Biochemist: The target is a DUF3299 domain-containing protein from Burkholderiales: MHKRIKHSALRRHLLKGLIAAPYLATPHWVQAAQFPEISWEALIPPNWDPMKSFRDLQHLANAPDSDPRVQTLYGRMRKVWDEAPTVASLKGRRVKIPGFIVPLEGGGEKGLKEFLLVPYFGACIHTPPPPANQIIHVTSNPPVKGFQTMTAVWVSGTMELERGESEMGASGYRIQAARVEKYREK

The starting design is this minibinder: MKKSKLQLLMLYMENFPEIQKLYRKYSFAQATGEPLDDKDVEKAKIIFSNFPGLFKLFKKKRKQ

Structural biologist: Every structure and binding outcome here is a computational prediction, not a measurement.

Biochemist: Following R24Y/F28V/F55Y, how does the binder compare with the starting design, our baseline?

Structural biologist: On helix 1, R24 forms a salt bridge with target E41, and F28 lies against target P98, G99, F100, A152 and Y183. On helix 2, F55 meets target H126 to P128. The variant is predicted to bind worse, so the baseline stands. Y55 hydrogen-bonds to the target's I125 backbone, but Y24 and V28 only graze the surface. Losing the charge pair and ring packing probably outweighs that gain.

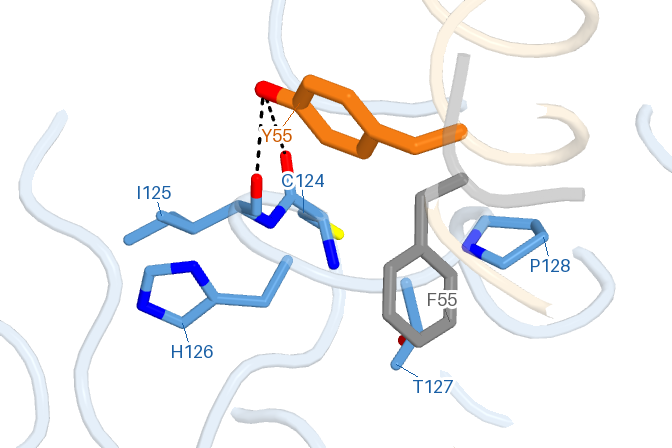
F55Y beside target C124 to P128, with the old side chain gray, the new one orange and target residues blue. Here and below, any dashes link polar atoms that lie close in one sampled model; only those that persist from model to model count as bonds in the text.

Biochemist: What happens with L6N/F16L/T32V?

Structural biologist: L6 sits among target L60, A61, V70, L73, Y74 and M77. F16 touches target W81, P131 and Q134, and T32 touches Y183 and E185. Predicted binding drops sharply, and the variant is discarded. N6 finds backbone hydrogen bonds but loses Y74 and M77, while L16 loses Q134 and V32 loses E185. A polar amide likely suits that greasy pocket poorly, though it isn't tested alone.

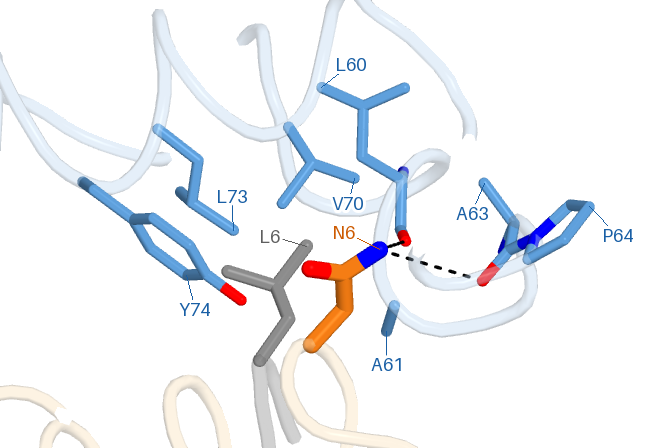
L6N among target L60, A61, V70, L73 and Y74.

Biochemist: Does A31H affect binding? A31 only brushes target A152.

Structural biologist: It doesn't appear to in the prediction, so alanine stays. H31 rests on A152 and hydrogen-bonds to the target's Y183 backbone, but added contacts need not bring a benefit.

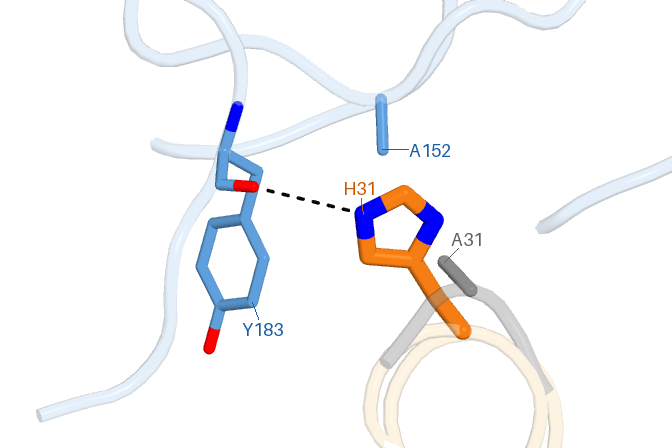
A31H beside target A152 and Y183.

Biochemist: How does L9K/S27G/K59Q compare?

Structural biologist: L9 touches target Y74 and M77. S27 touches target F100, Y120 and F121, hydrogen-bonding to the F121 backbone, and K59 skims I125. Predicted binding is comparable, and the baseline is unchanged. K9 keeps leucine's partners, presumably through its hydrocarbon stem. G27 loses the hydrogen bond and Q59 has no steady partner, although binder Y12 gains contact with target P128, which may compensate.

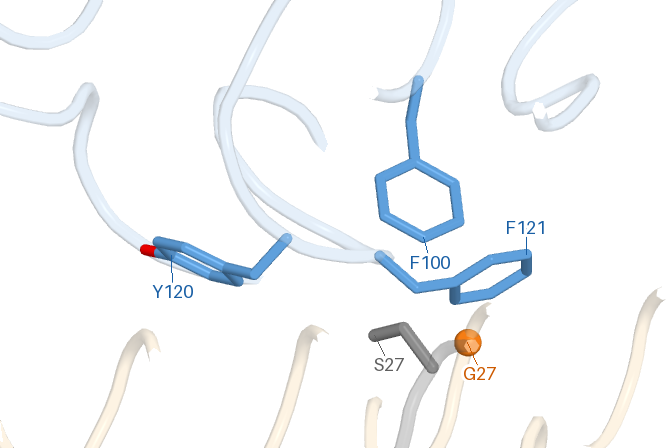
S27G beside target F100, Y120 and F121.

Biochemist: What does F28Y/T32F/P52S do?

Structural biologist: F28 covers the target patch around F100, T32 sits by Y183, and P52 has no steady contact. Predicted binding increases, making this the baseline. Y28 keeps F100 and Y183, F32 lies on A152 and Y183, and S52 grazes target H126. The added ring at 32 plausibly buries more nonpolar surface, but the three substitutions can't be separated.

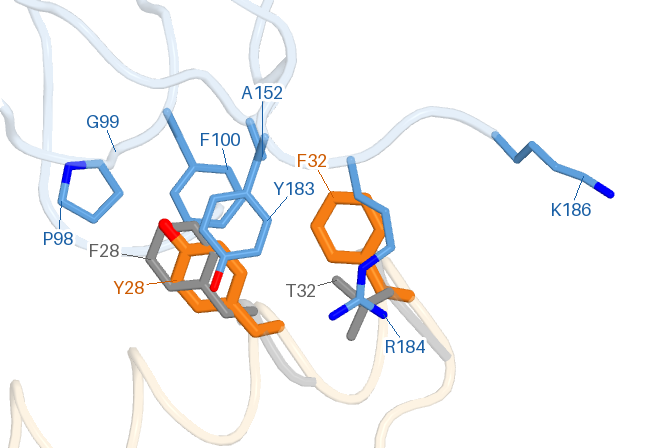
F28Y and T32F near target F100, A152 and Y183.

Biochemist: Tell me whether M13A/E14H/F32E matters.

Structural biologist: M13 nestles among target P50, M51, F54, M77 and W81. E14 pairs with target R55, though near the like-charged D49, and F32 covers A152 and Y183. It seems to: modelled binding weakens greatly, and we keep the baseline. A13 no longer reaches P50 or F54, H14 loses the salt bridge, and E32 hydrogen-bonds to Y183 but leaves A152. Stripping two hydrophobic patches is a likely cause.

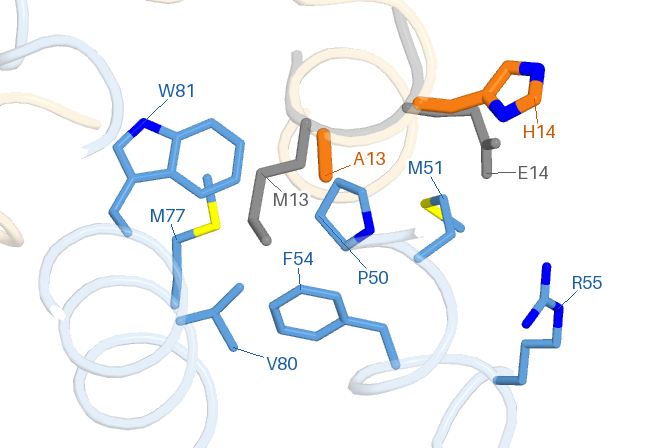
M13A and E14H near target P50, M51, F54, R55 and W81.

Biochemist: With M10I/E34L/F48M, how does the binder fare?

Structural biologist: M10 touches target M51, Q58 and M77, F48 touches T127, and the loop residue E34 has no steady partner. It is expected to bind worse, so none is kept. I10 loses M77, neither L34 nor M48 holds a contact, and binder M13 slips off target P50 and F54. Branched isoleucine may lack methionine's reach, and losing the ring at 48 may also hurt.

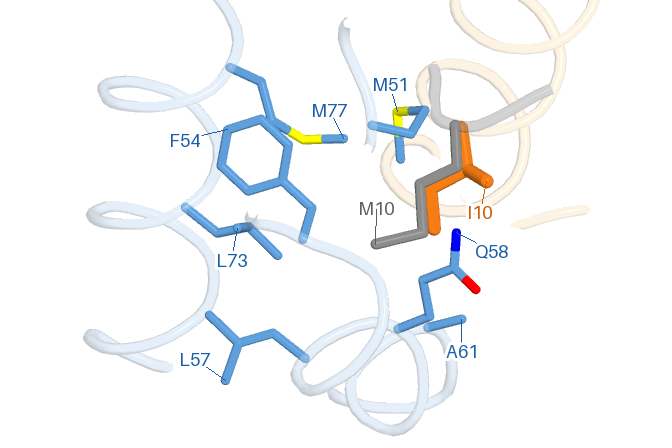
M10I near target M51, Q58 and M77.

Biochemist: What happens to binding with L6M/E14A/F16W?

Structural biologist: L6 fills the pocket by target Y74, E14 pairs with R55, and F16 now meets W81, P130 and P131. Predicted binding stays put, as does the baseline. M6 retains much of the pocket, W16 reaches target I44 and W48, and A14 gives up the salt bridge. That bridge may be dispensable, unless the larger ring masks its loss.

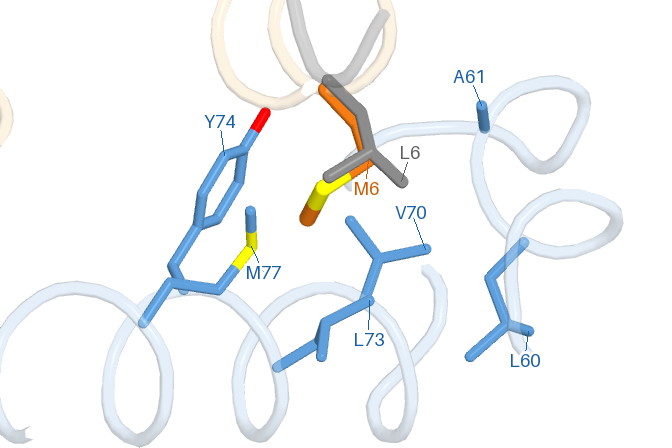
L6M among target L60, A61, L73, Y74 and M77.

Biochemist: Does K5N make a difference? K5 leans on target Y74.

Structural biologist: None is apparent in the prediction, and lysine stays. N5 hydrogen-bonds to target D65 instead, perhaps an even trade.

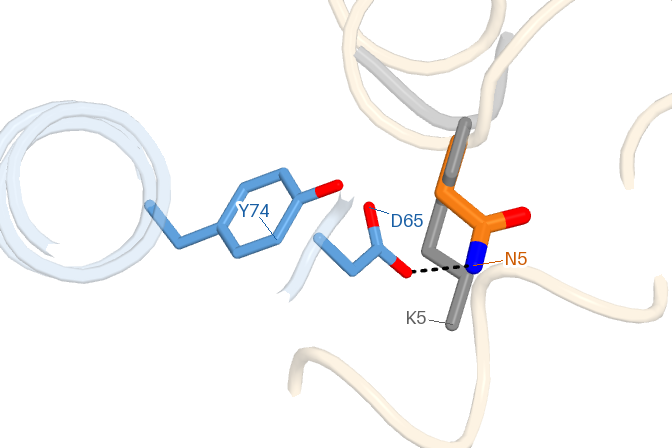
K5N near target D65 and Y74.

Biochemist: How does E14R/F32S/K60I compare with the baseline?

Structural biologist: E14 has its bridge to target R55, F32 covers A152 and Y183, and K60 skirts S166 and E167. The variant is predicted to bind worse and is set aside. All three new side chains make only glancing contact. Serine is probably too small to replace the ring, and R14 puts a positive charge near the target's R55.

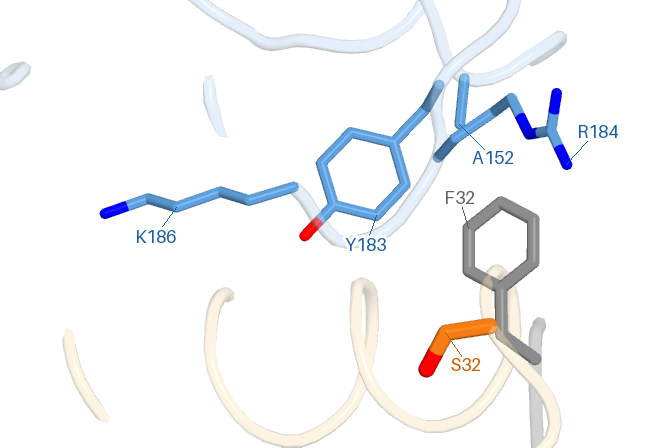
F32S near target A152, Y183 and R184.

Biochemist: What follows from L6A/E14H/E34R?

Structural biologist: L6 occupies its hydrophobic pocket, E14 pairs with target R55, and E34 is unengaged. Computed binding decreases steeply, so the baseline holds. A6 touches only target A61, and H14 loses the bridge, while R34 forms one with target E185. Since variants with N6 or A6 do badly and the one with M6 holds up, I suspect the pocket needs nonpolar bulk.

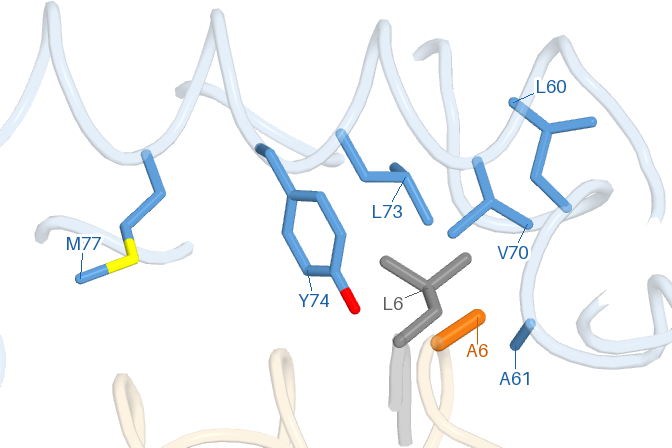
A close-up of L6A among target L60, A61, V70, L73, Y74 and M77.

Biochemist: Tell me whether F16Y/F55L/K61A affects binding.

Structural biologist: F16 lies on target W81, P130 and P131, F55 touches I125 and T127, and K61 has no steady partner. It seems to: predicted binding improves, and this becomes the baseline. Y16 keeps the ring's contacts and hydrogen-bonds to target Q134. L55 meets H126 and T127, and binder A61 settles against target R78. The hydroxyl and a closer fit of helix 2 could both contribute.

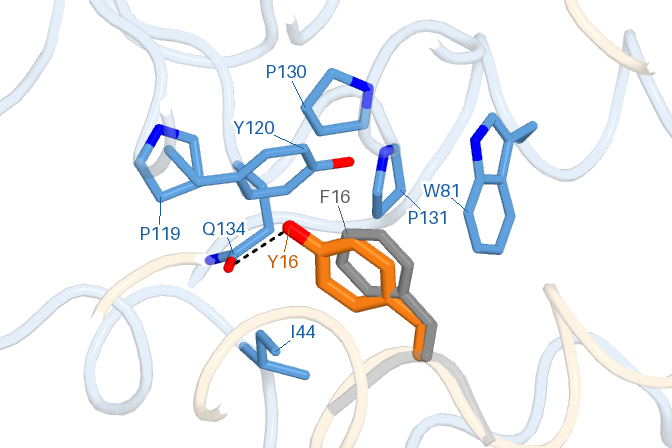
F16Y near target W81, P130, P131 and Q134.

Biochemist: Following Y16F/F48L/R62L, how does it compare?

Structural biologist: Y16 bonds to target Q134, and F48 rests on H126 and T127. R62 forms a salt bridge with target D82 and a hydrogen bond to the S166 backbone. Predicted binding is worse, so all three originals stay. F16 still packs but cannot make the hydrogen bond, L48 hardly reaches T127, and L62 merely leans on target R78. The lost polar links plausibly matter, though the smaller residue at 48 may share the blame.

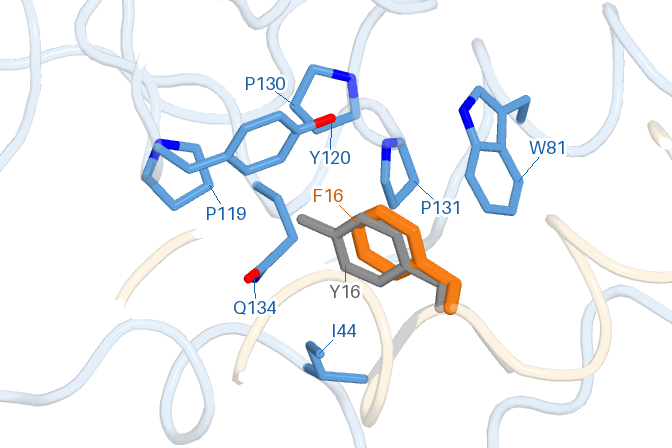
Y16F near target W81, P130, P131 and Q134.

Biochemist: What happens with L9K/S27M/F32Y?

Structural biologist: L9 touches target Y74 and M77, S27 bonds to the F121 backbone, and F32 covers A152, Y183 and R184. Modelled binding falls a long way, and the variant is dropped. K9 and Y32 keep the same partners, while M27 touches only target F100. Because an earlier variant tolerates K9 and G27, I suspect crowding by methionine more than the lost hydrogen bond. The contacts don't establish that, or clear Y32.

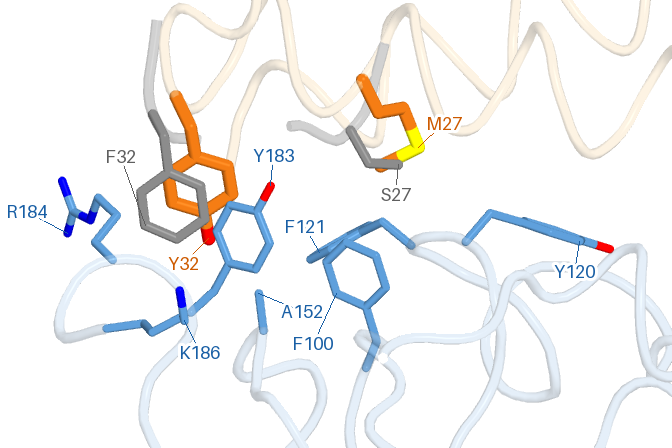
F32Y and S27M near target F100, F121, A152 and Y183.

Biochemist: Does F58Y affect binding? Binder F58 lies against target R78, W81, P128 and P129.

Structural biologist: It seems to: predicted binding improves, and the substitution is kept. Y58 retains R78 and P129 and hydrogen-bonds to target D82. With just one substitution, the credit belongs to tyrosine, probably because its hydroxyl reaches the carboxylate while the ring stays packed.

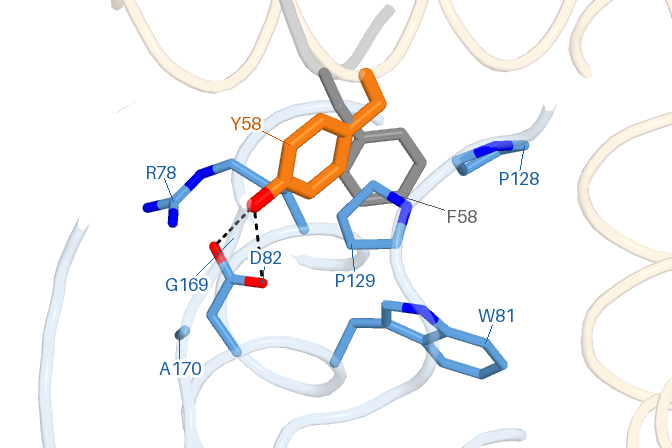
F58Y near target R78, W81, D82 and P129.

Biochemist: Which design is best overall?

Structural biologist: The one carrying F16Y/F28Y/T32F/P52S/F55L/F58Y/K61A. It has a confidently modelled interface and is predicted to bind far better than the start: MKKSKLQLLMLYMENYPEIQKLYRKYSYAQAFGEPLDDKDVEKAKIIFSNFSGLLKLYKKARKQ

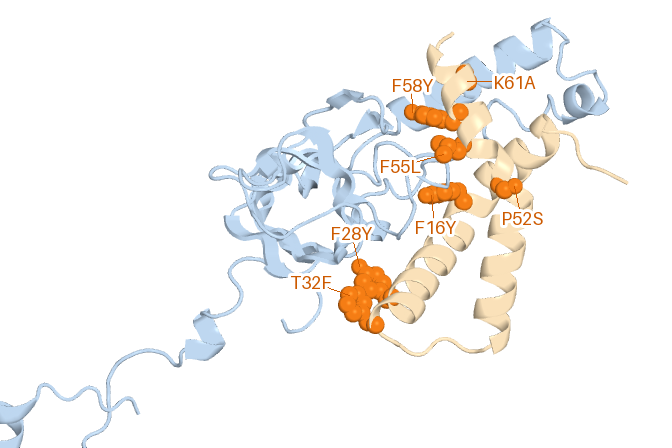
The whole final complex, with the target pale blue, the binder pale orange and side chains that differ from the start as orange spheres.

Biochemist: So what does this target want from a binder?

Structural biologist: The predictions favor long nonpolar side chains early in helix 1: leucine or methionine at 6 for the target pocket around L73 and Y74, and methionine at 10 and 13 near target M51. Further along, they favor tyrosine at 16 against target W81 and P131, arginine at 24 facing E41, a small residue at 27, and Y28 and F32 over the target's F100, A152 and Y183.

On helix 2, they favor F48 and L55 against the target's loop around T127, tyrosine at 58 bonding to D82, alanine at 61 beside R78, and arginine at 62 near acidic residues.

They argue against small or polar residues at 6 and 32, trimming 13 or 28, and bulk at 27. Most of these preferences are inferred from grouped substitutions, and Y58 is the only gain shown on its own.